# Side-chain variants of a nanobody against a Streptomyces STAS domain

A phenylalanine on a helix near the C-terminus was the landmark of the site studied here, on a STAS domain-containing protein from Streptomyces. Every statement about binding came from a computed assessment of a predicted structure, and nothing was measured.

Target sequence: MAEERMTDREQVGNLGKLTVVAAATDGIRVLSPAGEIDYTNAETLRQALDVTGITRPRIVVDLRQVTFMDSTGVNILIAAYQAVTAAEGWIRLAAPTQAVLRVLQLVGIDSFIACRPTLREALTP

Starting nanobody sequence: QLQLVESGGGLVQAGGSMRLSCAASRNIANMIVGWHRQAPGKQRELVAKILRRVTDYADSVKGRFTISRDNTKNTVYLQMNSLKVEDTAVYYCAALDFDAVIAYWGQGTQVTVSS

Predicted starting complex, target first:
């Protein structure tokens, strides 16, 4: 399987058990959190998802390295979805672990935010 | 808690039109409201959504379906024109409440498009 090549990889957050790396491909911002998302570090993810001043933002959140997410993390994804939608952009989720996918499904957010099994699928129009 | 009640479904001939209504039990002006559908043997899919004045549509319905809202009546509509047999499904209204971090769902209304 050919991997999607990313340009300009940058660590945009590092707090507690969470690291967030940002990259871009084809005008899509790819955020790759790694570790655990909870109330102690969720602000790092919120800041990485900030689309203030961005016209028609296009974001993929690659969840393959996220081993845990609580309701604070879900709230941040919901707030990002609202902000991106208001800016006439889109946000998609990629490759959630089984633990994270279960949380997304319990809330019902996966019915509103597109959630794909792989990063490649999330990047495909 | 929020209650959503869909109405307006039924049987219609291909090429026809139908308007679905989703009446909410309280103010939904600041929520993302969507129409979803589930055809037999298929997964539920988001067909149209609205947040304030911003609308978006699945490619399969662009140009044929229109989502709108009347905040004075707490009601969201789906106008469906040029209906196809492929549009046959149970249509659900859903609202995403980001204060409560939950999606609320209606019970669904059947739309059947006959050839």
């Amino acid at each position: 399987m050919a991997e999607e090549r990313m340009t300009d990889r940058e660590q945009v957050g590092n707090l507690g058990k969470l690291t967030v790396v940002a990259a871009a491909t084809d005008g899509i911002r790819v955020l790759s959190p790694a570790g655990e998302i909870d109330y102690t570090n969720a602000e790092t993810l919120r800041q990485a998802l900030d689309v203030t001043g961005i016209t028609r933002p296009r974001i993929v959140v690659d969840l393959r390295q996220v081993t845990f997410m609580d309701s604070t993390g879900v709230n941040i994804l919901i707030a990002a979805y609202q902000a991106v939608t208001a800016a006439e952009g889109w946000i998609r989720l990629a490759a959630p672990t089984q633990a994270v996918l279960r949380v997304l499904q319990l809330v019902g957010i996966d019915s509103f935010i597109a959630c794909r099994p792989t990063l490649r699928e999330a990047l495909t129009p | 808690q929020l209650q959503l009640v869909e109405s307006g479904g039924g049987l219609v001939q291909a090429g026809g039109s139908m308007r679905l209504s989703c009446a909410a039990s309280r103010n939904i002006a600041n929520m993302i409201v969507g129409w979803h559908r589930q055809a037999p043997g298929k997964q539920r899919e988001l067909v149209a959504k609205i947040l304030r004045r911003v609308t978006d549509y699945a490619d399969s319905v662009k140009g044929r379906f229109t989502i709108s809202r009347d905040n004075t009546k707490n009601t969201v509509y789906l106008q469906m024109n040029s209906l196809k047999v492929e549009d046959t499904a149970v249509y659900y209204c859903a609202a995403l409440d980001f204060d409560a971090v939950i999606a609320y769902w209606g019970q669904g209304t059947q739309v059947t498009v006959s050839s």

Residues were numbered sequentially along each chain, without an antibody scheme. In the starting model, the nanobody's Ile32 (CDR1), Ala94 and Leu96 (CDR3) gathered around that landmark, target Phe112. Each edit was made to the working design, the best nanobody so far, and judged against it.

## 1. p.Leu96Ile

The edit p.Leu96Ile replaced a CDR3 leucine that rested on target Phe112. Predicted binding to the target, given this edit, dropped. No reliable pose emerged, but moving the branch point closer to the backbone may have spoiled the fit against the ring.

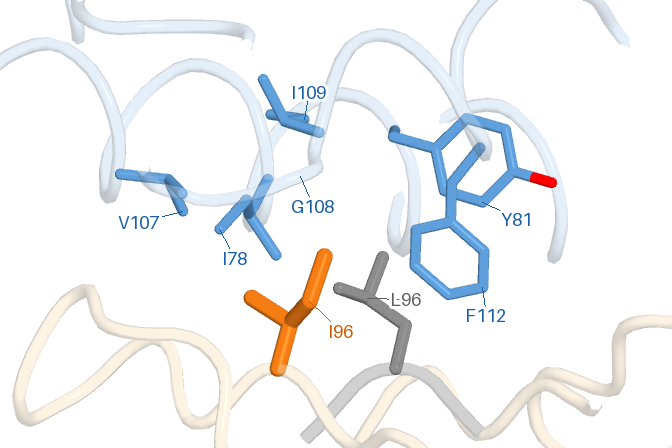
The edit p.Leu96Ile, old side chain gray and new orange, with target residues including Ile78, Tyr81 and Phe112 in blue. In every panel, a dashed line is a polar contact in that particular model; some don't hold up in repeat predictions, and the text doesn't count them.

## 2. p.Phe98Ile and p.Ala103Gly

In CDR3, p.Phe98Ile removed a ring lying against target Ile78 and Gln82, while p.Ala103Gly removed a methyl that grazed target Val107, Gly108 and Phe112. If both edits were made, binding was expected to be poorer. The modelled complex was uncertain, and either lost aromatic surface or a more flexible loop could have been responsible.

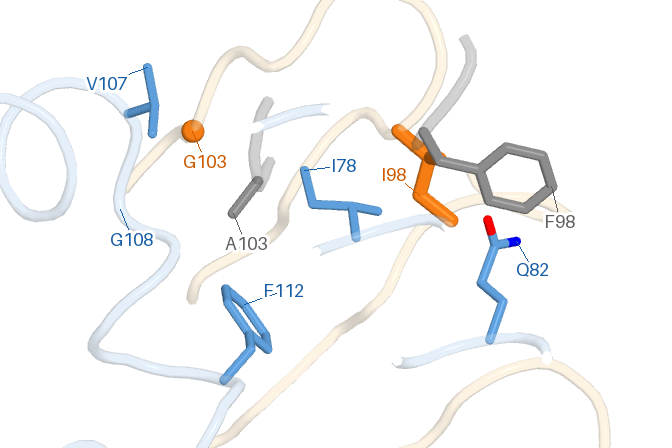
The edits p.Phe98Ile and p.Ala103Gly with target Ile78, Gln82, Val107, Gly108 and Phe112.

## 3. p.Ile102Arg

The edit p.Ile102Arg put a charged side chain in place of a CDR3 isoleucine that only brushed target Val107. With this edit, predicted binding improved, and the arginine was carried forward. It touched Val107 just as lightly, so the contacts did not explain the gain. A polar residue may simply have suited a position so little engaged with the target.

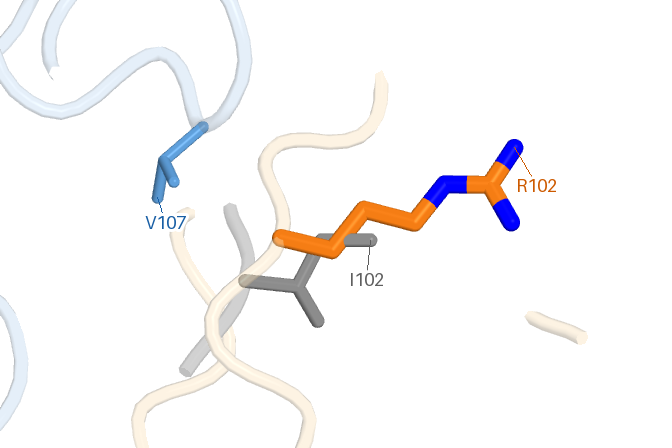
The edit p.Ile102Arg beside target Val107.

## 4. p.Ala95Tyr

CDR3 Ala95, in marginal contact with target Phe112, was enlarged by p.Ala95Tyr. Computed binding, given the tyrosine, fell steeply. The nanobody could not be placed with confidence, perhaps because so large a ring disturbed the base of the loop.

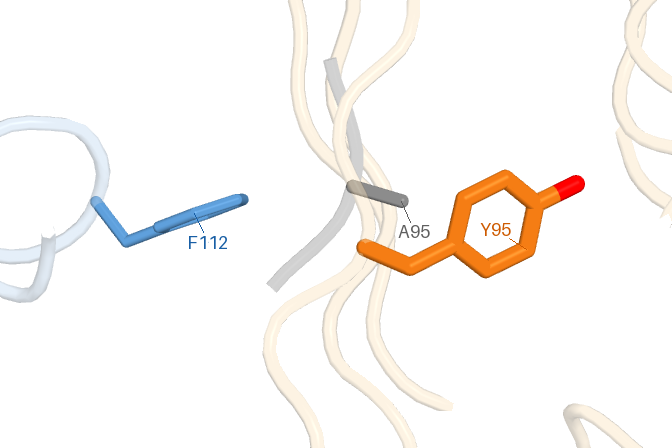
The edit p.Ala95Tyr beside target Phe112.

## 5. p.Ile32Phe

The edit p.Ile32Phe introduced a ring where the CDR1 isoleucine met target Tyr81 and Phe112. With this edit made, binding was predicted to be much poorer. No dependable pose was obtained, although the space beside the target's own rings plausibly suited an aliphatic side chain better.

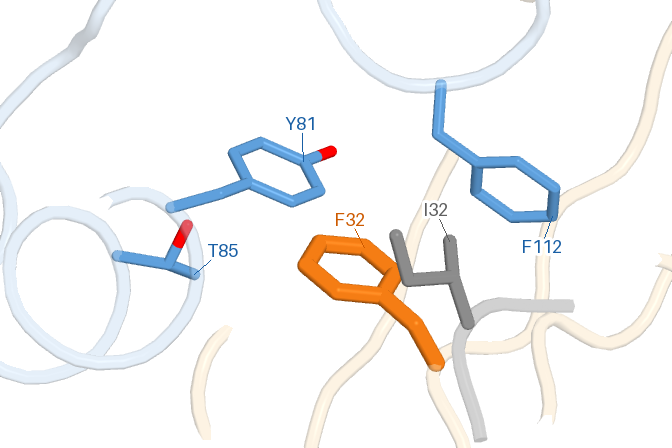
The edit p.Ile32Phe with target Tyr81, Thr85 and Phe112.

## 6. p.Lys49Trp and p.Val101Thr

In the working design, CDR2 Lys49 hydrogen-bonded to target Tyr81 and the backbone of Phe112, while CDR3 Val101 leaned on target Ile78 and Val107. Under p.Lys49Trp and p.Val101Thr, modelled binding suffered severely. The new contacts were unresolved. One edit removed a hydrogen-bonding amine and the other brought a hydroxyl to a nonpolar patch, so either might have been costly.

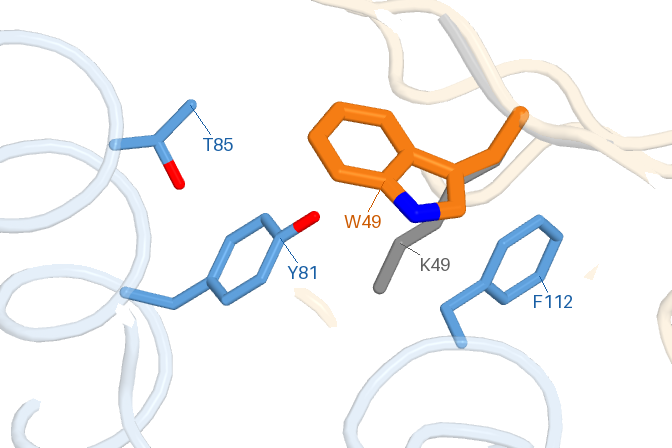
The edit p.Lys49Trp, laid onto the earlier design's pose, with target Tyr81, Thr85 and Phe112.

## 7. p.Leu96Met

The edit p.Leu96Met exchanged the leucine on target Phe112 for an unbranched side chain. Predicted binding, given methionine, dropped sharply. Although the geometry was uncertain, this suggested that hydrophobicity alone was insufficient here, since a flexible chain costs more to hold in place.

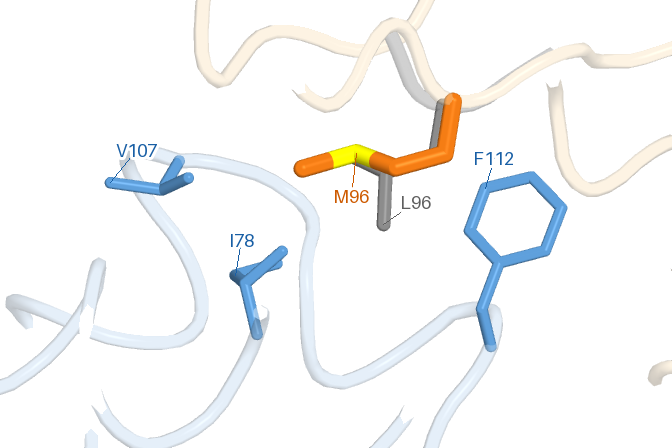
The edit p.Leu96Met with target Ile78, Val107 and Phe112.

## 8. p.Ile32Trp and p.Ala95Asp

This design combined p.Ile32Trp, at the contact with target Tyr81 and Phe112, and p.Ala95Asp, at an alanine that scarcely reached Phe112. If both were made, binding was expected to be far poorer. No trustworthy complex resulted. Crowding by the indole and a poorly solvated charge at the base of CDR3 were both possible causes.

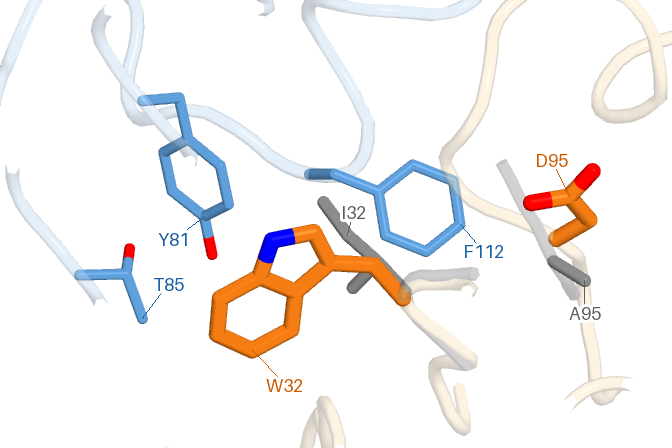
The edits p.Ile32Trp and p.Ala95Asp, superimposed on the earlier pose, with target Tyr81, Thr85 and Phe112.

## 9. p.Leu51Val and p.Val101Ile

The edit p.Leu51Val shortened a CDR2 residue lying on target Tyr81 and Thr85, and p.Val101Ile lengthened the CDR3 residue against target Ile78 and Val107. For this pair, predicted binding suffered. The pose was doubtful, but at least one position seemed sensitive to a single carbon's difference.

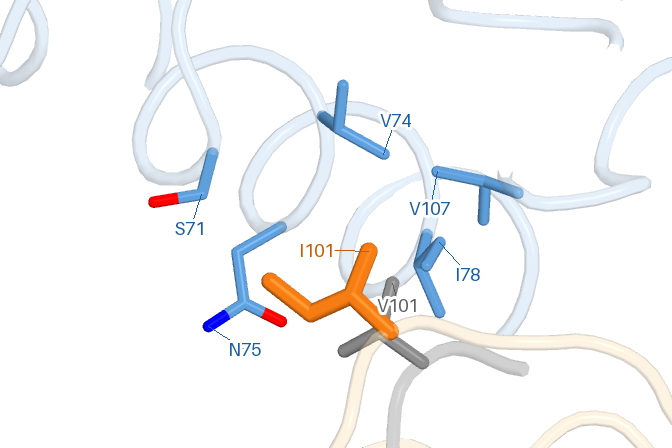
The edit p.Val101Ile with target Ser71, Val74, Asn75, Ile78 and Val107.

## 10. p.Leu96Trp and p.Ala103Thr

Nanobody Leu96 sat against target Phe112, and nanobody Ala103 shared a main-chain hydrogen bond with target Val107. Computed binding, given p.Leu96Trp and p.Ala103Thr, fell heavily. Without a credible pose, the cause stayed open: the indole may have been too large, or threonine may have hindered the close approach of the backbones.

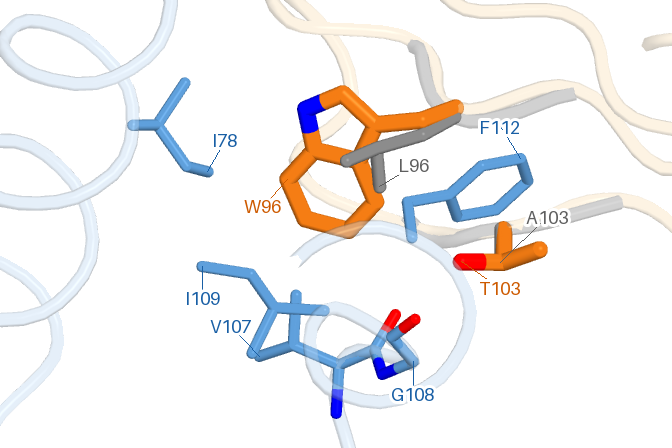
The edits p.Leu96Trp and p.Ala103Thr, laid onto the earlier pose, with target Ile78, Val107 to Ile109, and Phe112.

## 11. p.Leu96Glu

The edit p.Leu96Glu substituted an acid for the leucine touching target Phe112. With glutamate in place, binding was predicted to be much poorer. The model gave no firm placement, consistent with the cost of stripping water from a carboxylate against a nonpolar surface.

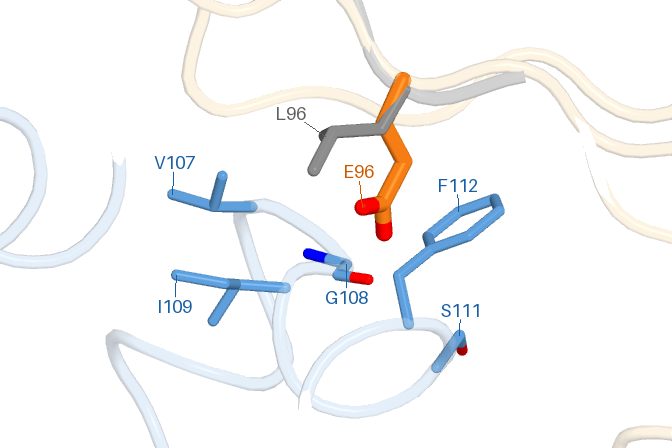
The edit p.Leu96Glu, superimposed on the earlier pose, with target Val107 to Ile109, Ser111 and Phe112.

## 12. p.Leu96Phe

The edit p.Leu96Phe set a phenyl ring where the leucine met target Phe112. In this case, predicted binding improved, and the variant became the working design. The new ring retained Phe112 and also reached target Ile78, Val107, Gly108 and Ile109, although nanobody Val101 lost its contact with Ile78. A flat, rigid group of this size apparently filled a hydrophobic hollow that leucine had only partly occupied.

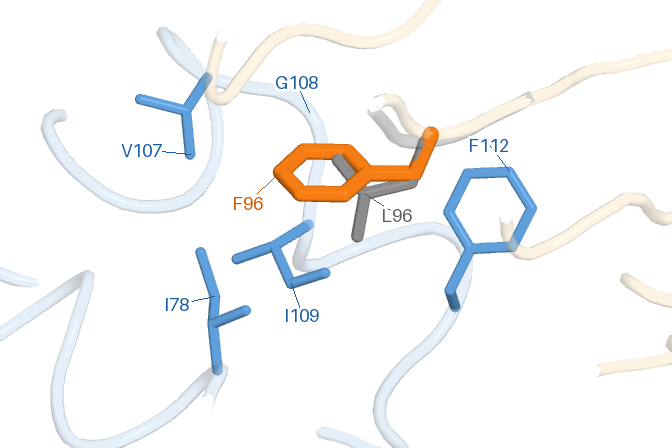
The edit p.Leu96Phe with target Ile78, Val107, Gly108, Ile109 and Phe112.

## 13. p.Ala103Arg

The edit p.Ala103Arg enlarged the CDR3 alanine that bonded through its backbone to target Val107 and now lay against Gly108. Predicted binding, given arginine, dropped greatly. The arrangement was unresolved, but such closely apposed backbones probably left little room for a long side chain.

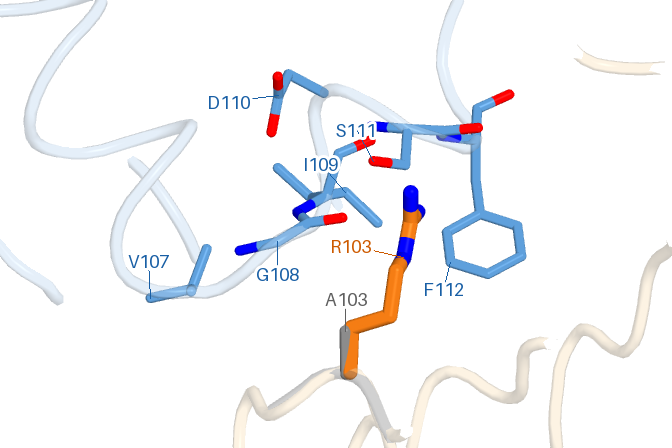
The edit p.Ala103Arg, laid onto the earlier pose, with target Val107 through Phe112.

## 14. p.Ala94Asn and p.Phe96Leu

Here p.Ala94Asn made a small contact with target Phe112 larger and polar, while p.Phe96Leu withdrew the ring from the hollow lined by target Ile78, Val107 to Ile109, and Phe112. If both were made, binding was expected to be far poorer. No convincing pose remained. Leucine had already ranked below phenylalanine, and the asparagine may have added to the loss.

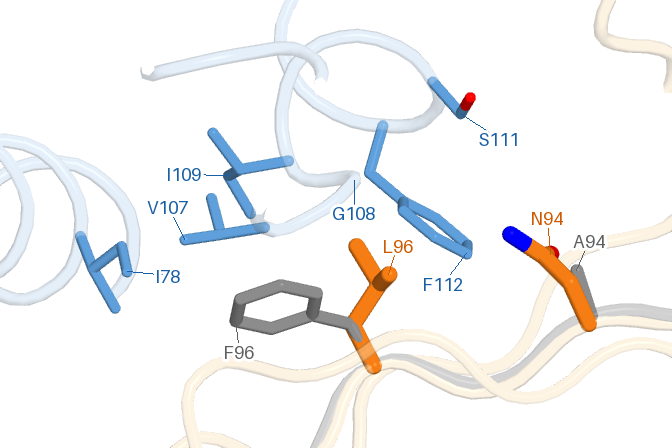
The edits p.Ala94Asn and p.Phe96Leu, superimposed on the earlier pose, with target residues including Ile78, Ser111 and Phe112.

## 15. p.Val101Leu

The edit p.Val101Leu extended the CDR3 valine resting on target Val107. With leucine, modelled binding suffered badly. The new contacts could not be assigned, but valine's compact shape may have been needed to seat the loop.

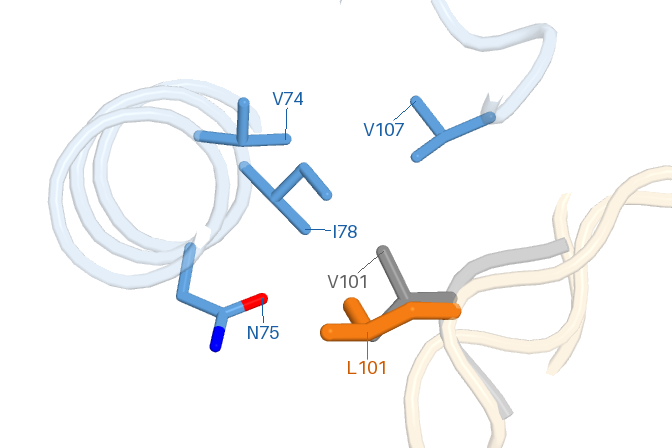
The edit p.Val101Leu, laid onto the earlier pose, with target Val74, Asn75, Ile78 and Val107.

## 16. p.Phe98Tyr

The edit p.Phe98Tyr added a hydroxyl to the CDR3 ring against target Ile78 and Gln82. Computed binding, given this addition, fell sharply. The pose was too uncertain to show why, though the hydroxyl might have lacked either space or a hydrogen-bond partner.

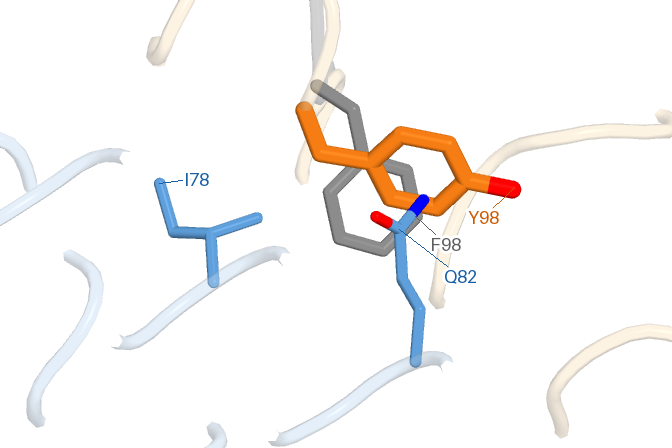
The edit p.Phe98Tyr with target Ile78 and Gln82.

## 17. p.Ile32Leu and p.Val54Arg

The edit p.Ile32Leu reshaped the CDR1 contact with target Tyr81 and Phe112, and p.Val54Arg replaced a CDR2 valine on target Thr85. With both made, binding was predicted to be better, and both were kept. Leu32 retained the isoleucine's partners, while Arg54 still touched Thr85 and added hydrogen bonds to the target backbone at Thr85 and Gly89. Nanobody Val101 also regained target Ile78. This comparison alone could not apportion the benefit.

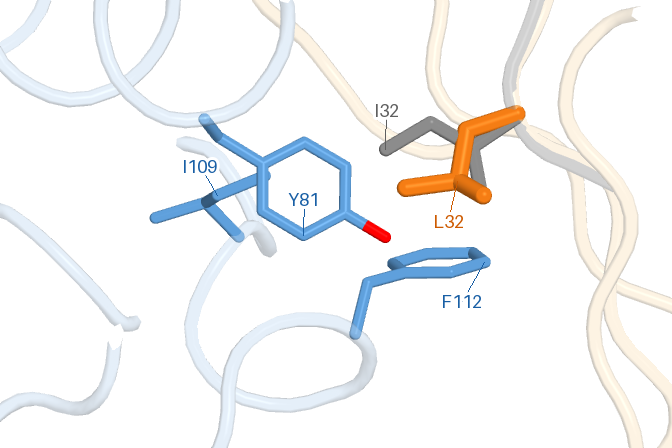
The edit p.Ile32Leu with target Tyr81, Ile109 and Phe112.

## 18. p.Leu32Ile

The edit p.Leu32Ile restored isoleucine where leucine lay against target Tyr81 and Phe112, leaving nanobody Arg54 in place. On this reversal, predicted binding suffered, so leucine stayed. Isoleucine touched the same residues, but nanobody Leu51 and Val101 lost target Tyr81 and Ile78, respectively. Leucine thus appeared to contribute in its own right, perhaps by letting the neighbouring loops settle.

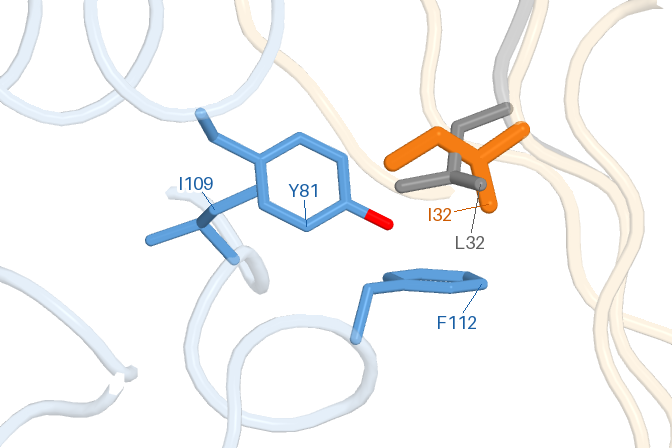
The edit p.Leu32Ile with target Tyr81, Ile109 and Phe112.

## The preferences of the site

Design 17 was the best overall, carrying p.Ile32Leu, p.Val54Arg, p.Leu96Phe and p.Ile102Arg. Its interface was modelled with confidence, and its predicted binding was far better than that of the starting nanobody.

Final sequence: QLQLVESGGGLVQAGGSMRLSCAASRNIANMLVGWHRQAPGKQRELVAKILRRRTDYADSVKGRFTISRDNTKNTVYLQMNSLKVEDTAVYYCAAFDFDAVRAYWGQGTQVTVSS

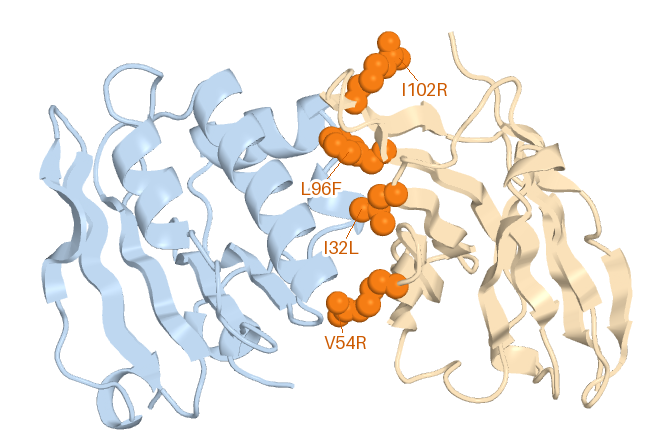
The final complex, with the target pale blue, the nanobody pale orange and side chains that differ from the start as orange spheres.

The predictions favored a closely fitted hydrophobic core around target Phe112, Tyr81, Ile78 and Val107. The nanobody supplied it best with phenylalanine at 96 and 98, leucine at 32 and valine at 101. Alanine remained preferred at 94, 95 and 103, the last pairing its backbone with target Val107.

Around this core, the favored nanobody offered hydrogen bonds from Lys49 and Arg54, packing from Leu51, and an arginine at the lightly engaged position 102. Positions 49, 51, 54 and 94 were changed only in paired edits, so their individual needs were less certain, and framework His36 and Trp105, both touching target Ser111, were never varied. The predictions disfavored aromatic bulk at 32 or 95, a long side chain at 103, leucine at 101, a hydroxyl on the ring at 98, and an acidic, flexible or β-branched residue at 96.